The target is a glycosyltransferase 2-like domain-containing protein from Mucilaginibacter, or possibly one domain of it. The binder, a nanobody, covers a ridge made of a loop and the strand that follows it, with a helix residue at one edge. The loop offers a mix of polar side chains, exposed backbone and one prominent phenylalanine. The strand offers a free backbone edge, an acidic residue at its start and greasy side chains further along.

Every structure here, and every verdict on binding, is computed from models; nothing has been measured.

Target sequence: MMISIIHPTKNRQELSWKTYNEWIRKADSLVGIQYILSVDTDDKINYEQTFLCDVLRMNNNSAIEAINNAAKIAVGDLIIVISDDFSCPEHWDTLLLELLKGKSDFLVKTKDGLQKTLITLPIMDRTYYTRFGYIYHPDYLHMHCDEEMTIVGHMLGRVITLDLSFPHNHYTTGKMAMDAINVKNNSTWAHGQATLDRRSKDNFGIINPLIKKEYILWK

Starting binder sequence: QVQLQESGGGLEQAGDSLRLSCAASGLVFRTLEMGWFRQAPGKEREFVAYIIISSGSTYYTNSVKGRFTISRDNAKNTVYLQMNSLKPEDTAVYYCARKALILIPGGEISRTYWGQGTQVTVSS

The two are predicted to dock like this:
Amino acid sequence: MMISIIHPTKNRQELSWKTYNEWIRKADSLVGIQYILSVDTDDKINYEQTFLCDVLRMNNNSAIEAINNAAKIAVGDLIIVISDDFSCPEHWDTLLLELLKGKSDFLVKTKDGLQKTLITLPIMDRTYYTRFGYIYHPDYLHMHCDEEMTIVGHMLGRVITLDLSFPHNHYTTGKMAMDAINVKNNSTWAHGQATLDRRSKDNFGIINPLIKKEYILWK
Amino acid sequence: QVQLQESGGGLEQAGDSLRLSCAASGLVFRTLEMGWFRQAPGKEREFVAYIIISSGSTYYTNSVKGRFTISRDNAKNTVYLQMNSLKPEDTAVYYCARKALILIPGGEISRTYWGQGTQVTVSS
Repeated sequence: MMISIIHPTKNRQELSWKTYNEWIRKADSLVGIQYILSVDTDDKINYEQTFLCDVLRMNNNSAIEAINNAAKIAVGDLIIVISDDFSCPEHWDTLLLELLKGKSDFLVKTKDGLQKTLITLPIMDRTYYTRFGYIYHPDYLHMHCDEEMTIVGHMLGRVITLDLSFPHNHYTTGKMAMDAINVKNNSTWAHGQATLDRRSKDNFGIINPLIKKEYILWK
Repeated sequence: QVQLQESGGGLEQAGDSLRLSCAASGLVFRTLEMGWFRQAPGKEREFVAYIIISSGSTYYTNSVKGRFTISRDNAKNTVYLQMNSLKPEDTAVYYCARKALILIPGGEISRTYWGQGTQVTVSS
């Protein structure tokens, strides 16, 4: 079973290298891993010469486009989306494959040390990805894309919660906007909220959900 | 479809020589680098030798410097690894690697392609 890692990054070769090196070093089966580094065409860093992986360069208008474009070239049976500030346990690939053995059509919730419900490190199989043809809905620019993914996964009854930790480091520097206590109005937050509200009115395009979105508990 | 075909592996005695070939086929926009990696039983795949196609610059892991030579034939889309003064420690499966650019709508992908591998066995 092959695993595709999608790693979007921008102008941060040193941080991206640390993440790449950690995930590759802690894996048991490098032959079974397709690592995709997804970057913008105008990024000046020569990732191709430094990284021993696939490097996708596209004119991305958002982080979500960078992720979704990389997902189109992913061939793995399991797809993982990471960012520069996520860590992994030793043997992460073997652990995931063992815990997910015999399962199909799923979205995984892991422990990130911060969020009980929100999926911040997406892991899904090929069947689940194929339901949509995207990782995150393309109407989002940045904020709230993971909220829709989490709600939809539960509405479909396809979320698997694993007792496996992928710590999210430097929360304040590497996380998309959180449940901000600080009342700060910016177009990214407002646009994301409006997109979420609009799509929620249409049940995120889900016809006959297994679980109504109103029953999905947040914390 | 990009393919890499290794050939020239076999059983040799220590001190002997062997030449590996890797022929590349399939449409790419440009080949950036080609090289050789090897994997001994129970060990991780390790770098052996690499050539940058545009400049001809070559690089070697320390354990093979002075004994192995990578070369290319651009007309045949082929790279060679000349292995002299073979040692039992050189016993491994040798993999050809090609780093190439592929043009896609709206962008490009740099992808590393691997051959199936060829066994080299060096007896003492």

Numbering runs sequentially along each chain, not by an antibody scheme. On the target, the loop spans Glu48 to Cys53, the strand runs from Asp54 to Met58, and the helix residue is Ile73. The starting nanobody meets them mostly through its long CDR3. There, the Lys99 side chain hydrogen-bonds to the backbone of the target's Glu48 and Phe51. Glu108 and Ser110 pair backbone to backbone with Arg57 and Val55, Ile109 rests against Ile73, and Arg111 forms a salt bridge with Asp54. From the framework, Phe37 lies against Leu52. This design is the first reference.

## Ile109→Met

Ile109→Met on the binder: predicted binding is flat against the reference. Ile109, in CDR3, sits against the target's Ile73. Methionine keeps that contact and also reaches Leu56 on the strand. Both side chains are hydrophobic and suit this greasy patch, which may be why the extra contact changes so little. The reference keeps Ile109.

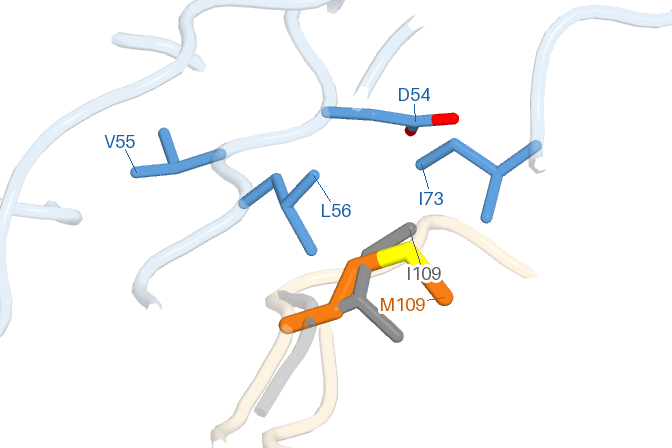
Ile109→Met, with the old side chain in gray, the new one in orange and the target's Asp54, Val55, Leu56 and Ile73 in blue. Only one of the repeated predictions is pictured each time, with dashes for its possible hydrogen bonds; the text follows the consensus of the predictions, so the two can differ.

## Gly107→Ser with Ser110→Leu

In the presence of Gly107→Ser and Ser110→Leu, computed binding to the target appears greatly diminished. In the reference, Gly107 only skims the target's Arg57 and Met58, while Ser110 sits against Glu48 and pairs its backbone with Val55. The model gives no trustworthy placement for either new residue, so the new contacts cannot be read. Both swaps enlarge a small residue, and crowding is a plausible cause, but the mutant cannot say which one matters. Neither is carried forward.

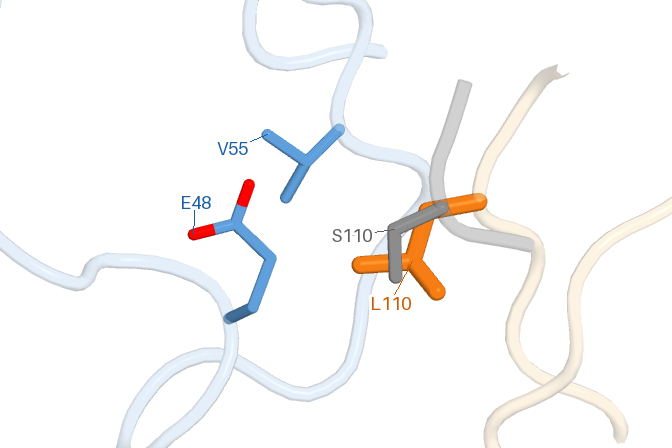
Ser110→Leu beside the target's Glu48 and Val55.

## Gly106→Ser with Ser110→Ile

For Gly106→Ser together with Ser110→Ile, the model expects binding to fall. Gly106 lies lightly against the target's Arg57, Met58 and Asn59, and Ser110 again holds its place by Glu48 and Val55. As in the previous mutant, neither replacement is placed reliably. Isoleucine is bulkier than serine and cannot hydrogen-bond through its side chain, so it may fit poorly beside charged Glu48, though the glycine swap could equally be responsible. The reference stands.

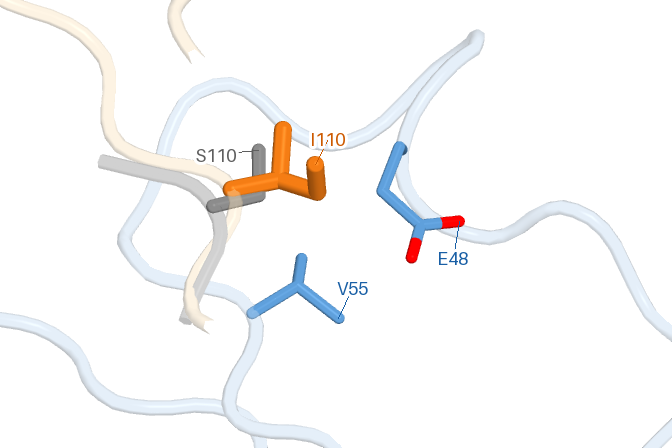
Ser110→Ile beside the target's Glu48 and Val55.

## Glu108→Thr

Applied to this binder, Glu108→Thr is predicted to be beneficial for binding the target. Residue 108 in CDR3 pairs backbone to backbone with the target's Arg57, and it does so equally with glutamate or threonine. The listed contact does not involve the side chain, so it does not explain the gain. Because this swap was made alone, however, the predicted improvement belongs to it. Thr108 is carried into the new reference.

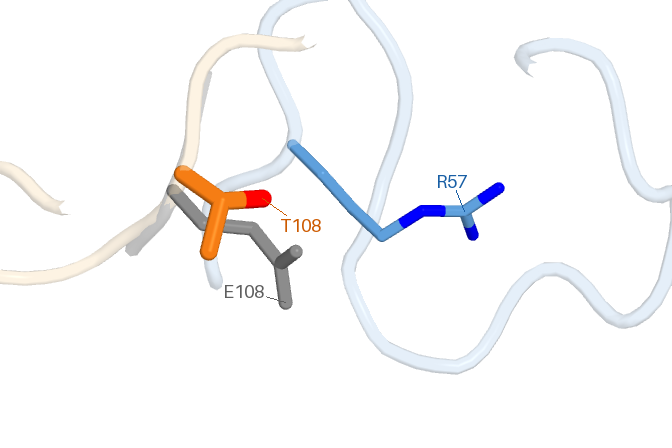
Glu108→Thr beside the target's Arg57.

## Gly107→Phe with Ser110→Lys

A quick pass on Gly107→Phe with Ser110→Lys: the pair seems to hurt predicted binding badly. Gly107 skims Arg57 and Met58 on the target, and Ser110 sits by Glu48 with its backbone paired to Val55. Lysine could in principle attract the acidic Glu48, yet the model finds no dependable position for it or for the phenylalanine. Added bulk is again a reasonable suspicion, with no way to divide the loss between the two. The reference, with Thr108, is unchanged.

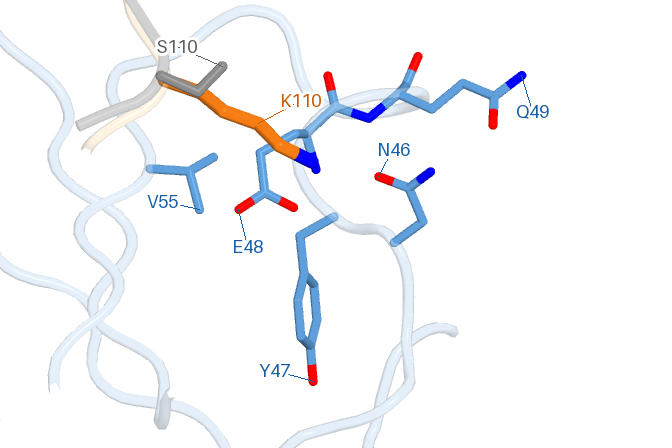
Ser110→Lys, laid onto the earlier design's pose, near the target's Asn46, Tyr47, Glu48, Gln49 and Val55.

## Lys99→Asn with Arg111→Thr

Lys99→Asn and Arg111→Thr on the binder: predicted binding is flat against the reference. The Lys99 side chain hydrogen-bonds to the backbone of the target's Glu48 and Phe51; asparagine keeps only the bond to Glu48. Arg111 forms a salt bridge with Asp54, which threonine replaces with a hydrogen bond. Two positive charges are lost, but both new side chains are polar, and the hydrogen bonds that remain may make up for much of the difference. As the swaps were made together, one could also be masking the other. The reference keeps Lys99 and Arg111.

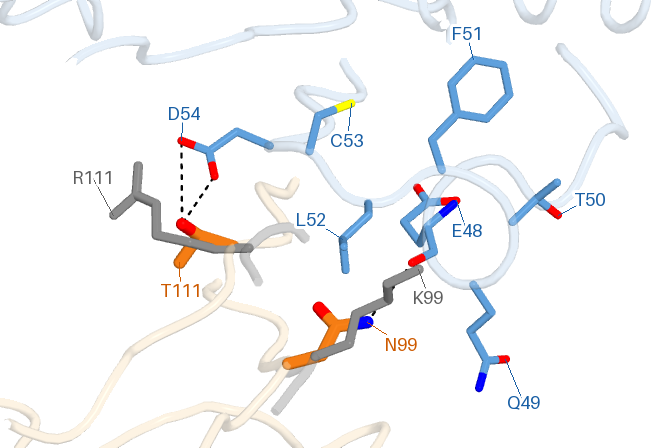
Lys99→Asn and Arg111→Thr near the target's Glu48, Gln49, Thr50, Phe51, Leu52, Cys53 and Asp54.

## Glu33→Ile with Ile52→His

In the presence of Glu33→Ile and Ile52→His, computed binding to the target appears enhanced. In CDR1, Glu33 only grazes the target's Gln49, whereas Ile33 lies against Gln49, Thr50 and Phe51. In CDR2, Ile52 has no steady contact, and His52 makes a light one with Gln49. Elsewhere, Leu32 now rests against Glu48 and Ala97 against Phe51, while Lys99 loses its hydrogen bond to the backbone of Glu48. A hydrophobic side chain suits Phe51 better than a charged one did at position 33, a likely part of the gain, though the histidine's share is not isolated. Both swaps join Thr108 in the new reference.

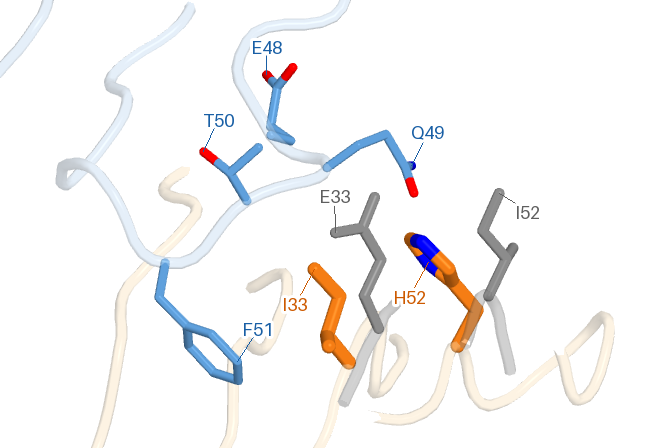
Glu33→Ile and Ile52→His near the target's Glu48, Gln49, Thr50 and Phe51.

## Gly107→Thr with Thr112→Lys

For Gly107→Thr with Thr112→Lys, the model expects binding to fall sharply. Gly107 lightly touches the target's Arg57 and Met58. Thr112, at the end of CDR3, lies against Phe51 and hydrogen-bonds through its backbone to Asp54. Neither new residue can be placed with confidence. Lysine is longer and charged, a doubtful partner for Phe51, but threonine at 107 also adds bulk where there was none. The reference keeps Gly107 and Thr112.

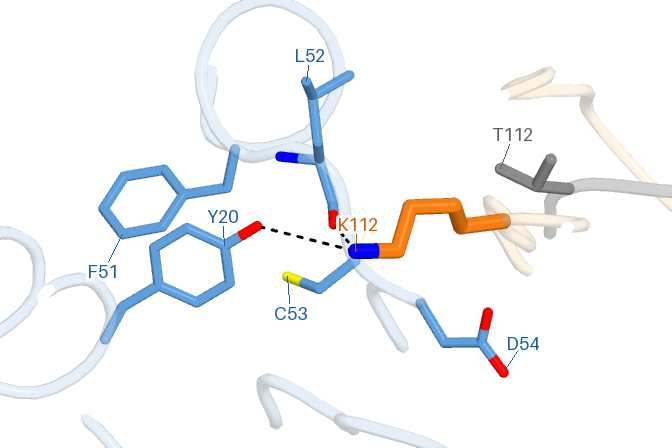
Thr112→Lys near the target's Tyr20, Phe51, Leu52, Cys53 and Asp54.

## Ile33→His with Thr112→Ile

Applied to this binder, Ile33→His and Thr112→Ile are together predicted to be detrimental to binding the target. His33 keeps only a faint touch on Gln49, giving up Thr50 and Phe51. Ile112 keeps its backbone hydrogen bond to Asp54 but moves from Phe51 to Leu52 and Cys53. Tyr50 and Ala97 of the binder also leave Phe51, although Lys99 regains its hydrogen bond to the backbone of Glu48. The thinner cover over Phe51 plausibly costs binding, and either swap could contribute. Neither is kept.

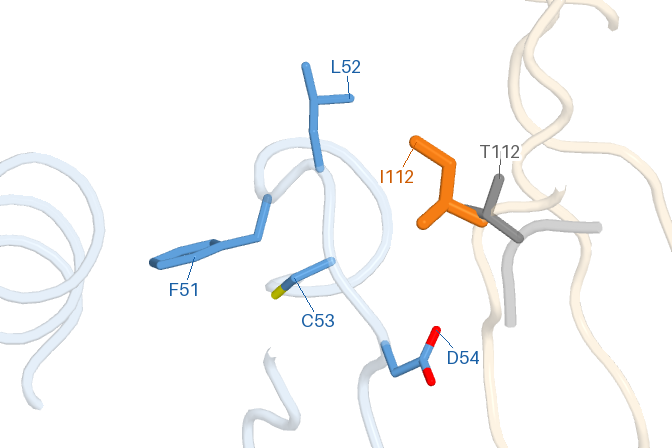
Thr112→Ile near the target's Phe51, Leu52, Cys53 and Asp54.

## Gly35→Asp with Ser110→Phe

A quick pass on Gly35→Asp with Ser110→Phe: the combination seems to hurt predicted binding badly. Gly35, in CDR1, brushes the target's Phe51; Asp35 has no steady contact. Phe110 still sits by Glu48 and keeps the backbone pairing with Val55. Yet the whole binder settles differently: Leu32 leaves Glu48, Ile33 leaves Phe51, and framework Phe37 moves from Phe51 to Leu52. Both swaps add bulk, and aspartate adds a charge, so either could disturb the fit. The reference is unchanged.

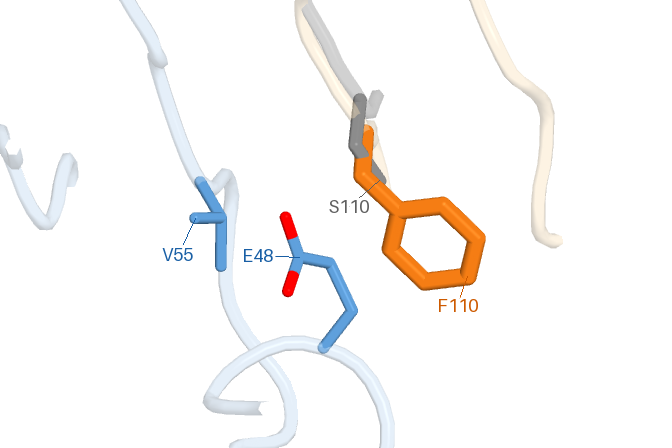
Ser110→Phe beside the target's Glu48 and Val55.

## Gly107→Phe with Ser110→Thr

Gly107→Phe and Ser110→Thr on the binder: predicted binding is far down against the reference. Here the local contacts grow. Phe107 lies against the target's Leu56, Met58, Lys72 and Ile73, and the Thr110 side chain adds a hydrogen bond to the backbone of Val55. Framework Glu44 even gains a salt bridge with the target's Arg25. But the binder has shifted: Leu32 no longer meets Glu48, and both Ile33 and Phe37 leave Phe51. New contacts may not repay a disturbed fit, and bulky Phe107 is a possible cause. The reference keeps both small residues.

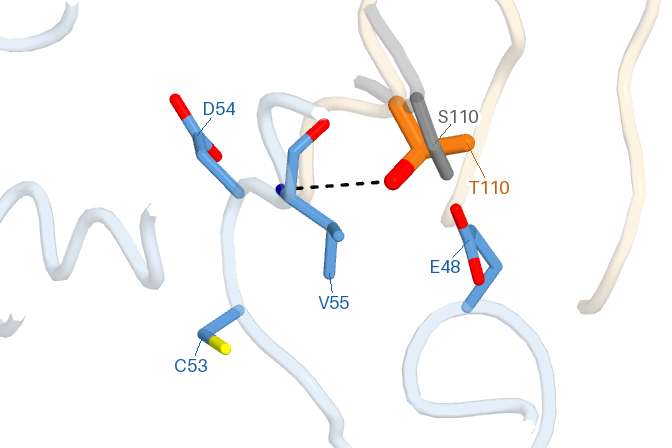
Ser110→Thr near the target's Glu48, Cys53, Asp54 and Val55.

## Ala97→Gly

In the presence of Ala97→Gly, computed binding to the target appears unaffected. Ala97, in CDR3, rests against the target's Phe51; glycine, with no side chain, only skims it. Lys99 also loses its contact with Glu48. The alanine offers just one methyl group, so its contribution may simply be small. The reference keeps Ala97.

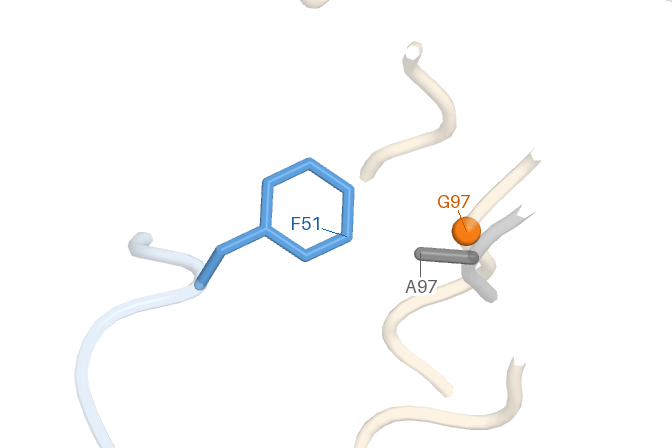
Ala97→Gly beside the target's Phe51.

## Leu32→Phe

For Leu32→Phe, the model expects binding to hold. Residue 32, in CDR1, lies against the target's Glu48, and phenylalanine does the same. Both side chains are hydrophobic, and the added aromatic ring brings no new listed contact. Leu32 stays in the reference.

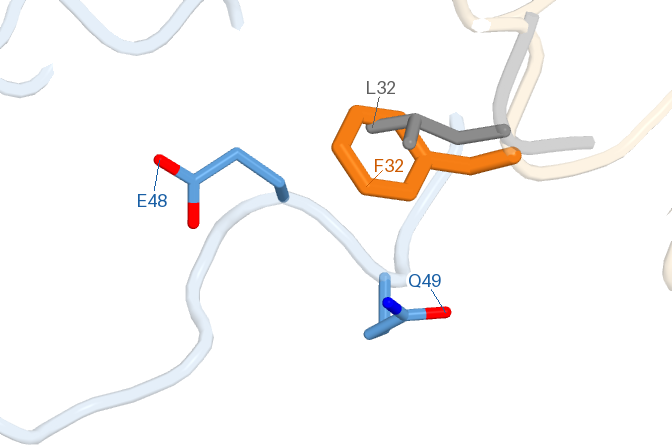
Leu32→Phe near the target's Glu48 and Gln49.

## Ile33→Leu

Applied to this binder, Ile33→Leu is predicted to be neutral for binding the target. Leucine keeps the contacts with the target's Gln49 and Phe51 and gives up the one with Thr50. The two side chains are equally greasy and nearly the same size, which fits the even result. The reference retains Ile33.

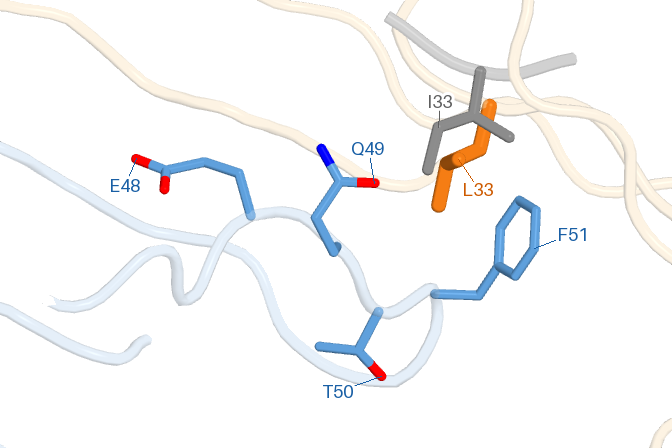
Ile33→Leu near the target's Glu48, Gln49, Thr50 and Phe51.

## Met34→Ile with Ser110→Tyr

A quick pass on Met34→Ile with Ser110→Tyr: the two seem to hurt predicted binding. Residue 34, in CDR1, grazes the target's Phe51 before and after. Tyr110 keeps the contact with Glu48 and the backbone pairing with Val55, and also lies against Val55. Meanwhile Leu32 loses its contact with Glu48. Tyrosine's size may crowd neighboring contacts, but the paired swap leaves this open. Neither change is carried forward.

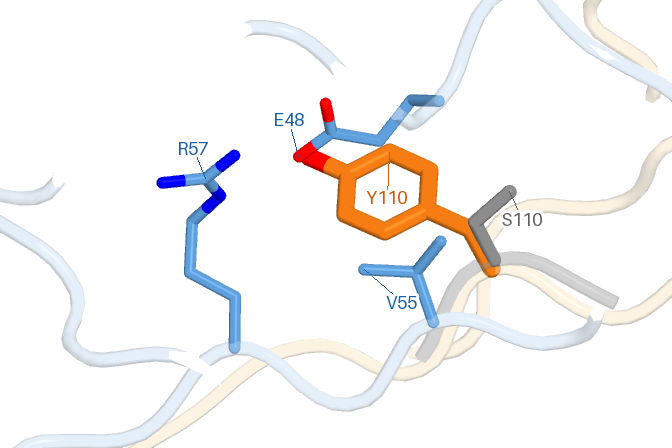
Ser110→Tyr near the target's Glu48, Val55 and Arg57.

## Tyr50→Glu with Pro105→Lys

Tyr50→Glu and Pro105→Lys on the binder: predicted binding is up against the reference. Residue 50, in CDR2, lies against the target's Phe51 as either tyrosine or glutamate. Residue 105, in CDR3, only skims Met58 as either proline or lysine. Leu32 gains a backbone hydrogen bond to Gln49, while Lys99 gives up its contact with Glu48. These modest changes do not clearly explain the gain, and the two swaps cannot be separated. Both enter the reference.

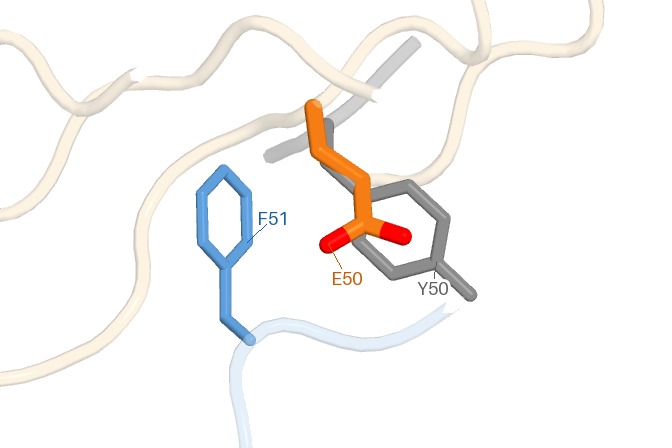
Tyr50→Glu beside the target's Phe51.

## The best design

The last reference is the best design overall, predicted to bind far better than the starting nanobody. It carries Glu33→Ile, Tyr50→Glu, Ile52→His, Pro105→Lys and Glu108→Thr.

Final binder sequence: QVQLQESGGGLEQAGDSLRLSCAASGLVFRTLIMGWFRQAPGKEREFVAEIHISSGSTYYTNSVKGRFTISRDNAKNTVYLQMNSLKPEDTAVYYCARKALILIKGGTISRTYWGQGTQVTVSS

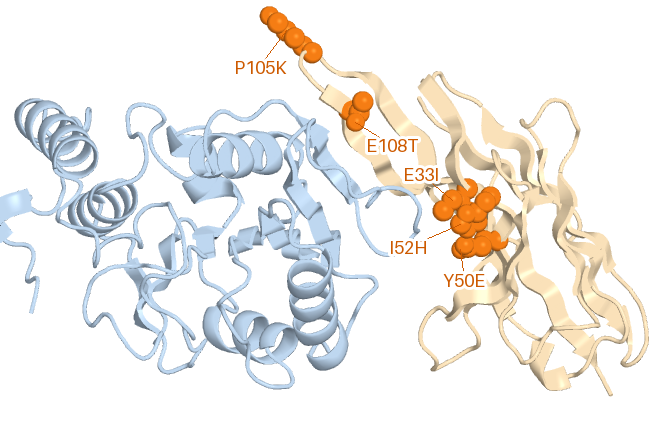
The whole final complex, with the target in pale blue, the binder in pale orange and the side chains that differ from the start as orange spheres.

## What this target wants from a binder

The predictions favor a binder that covers the target's Phe51 while running CDR3 along the strand. Position 33 does best with a medium-sized hydrophobic side chain: isoleucine and leucine rank alike, while the mutant that put histidine there fell, with Thr112→Ile alongside. Position 32 accepts leucine or phenylalanine, and position 97 tolerates the loss of its methyl group.

Along the strand, residues 108 and 110 pair with the backbone of Arg57 and Val55. Threonine at 108 is favored over glutamate, the clearest single-swap gain. Serine at 110 is best left alone: leucine, isoleucine, lysine, phenylalanine, threonine and tyrosine all came with predicted losses, though always beside another swap. Gly107 calls for the same caution, since serine, threonine and phenylalanine there all came with large losses, again never alone. Thr112 also looks worth keeping, on similarly shared evidence.

Position 109 wants a hydrophobic side chain facing Ile73, and isoleucine or methionine serves. At 99 and 111, polar side chains that hydrogen-bond to the loop backbone and to Asp54 seem sufficient; the positive charges are not clearly essential. Glu50 with Lys105, and His52 with Ile33, are favored as pairs, with no separate credit.

Above all, the predictions advise against adding bulk to the small residues of CDR3, or counting new contacts as progress when the binder has to shift to make them.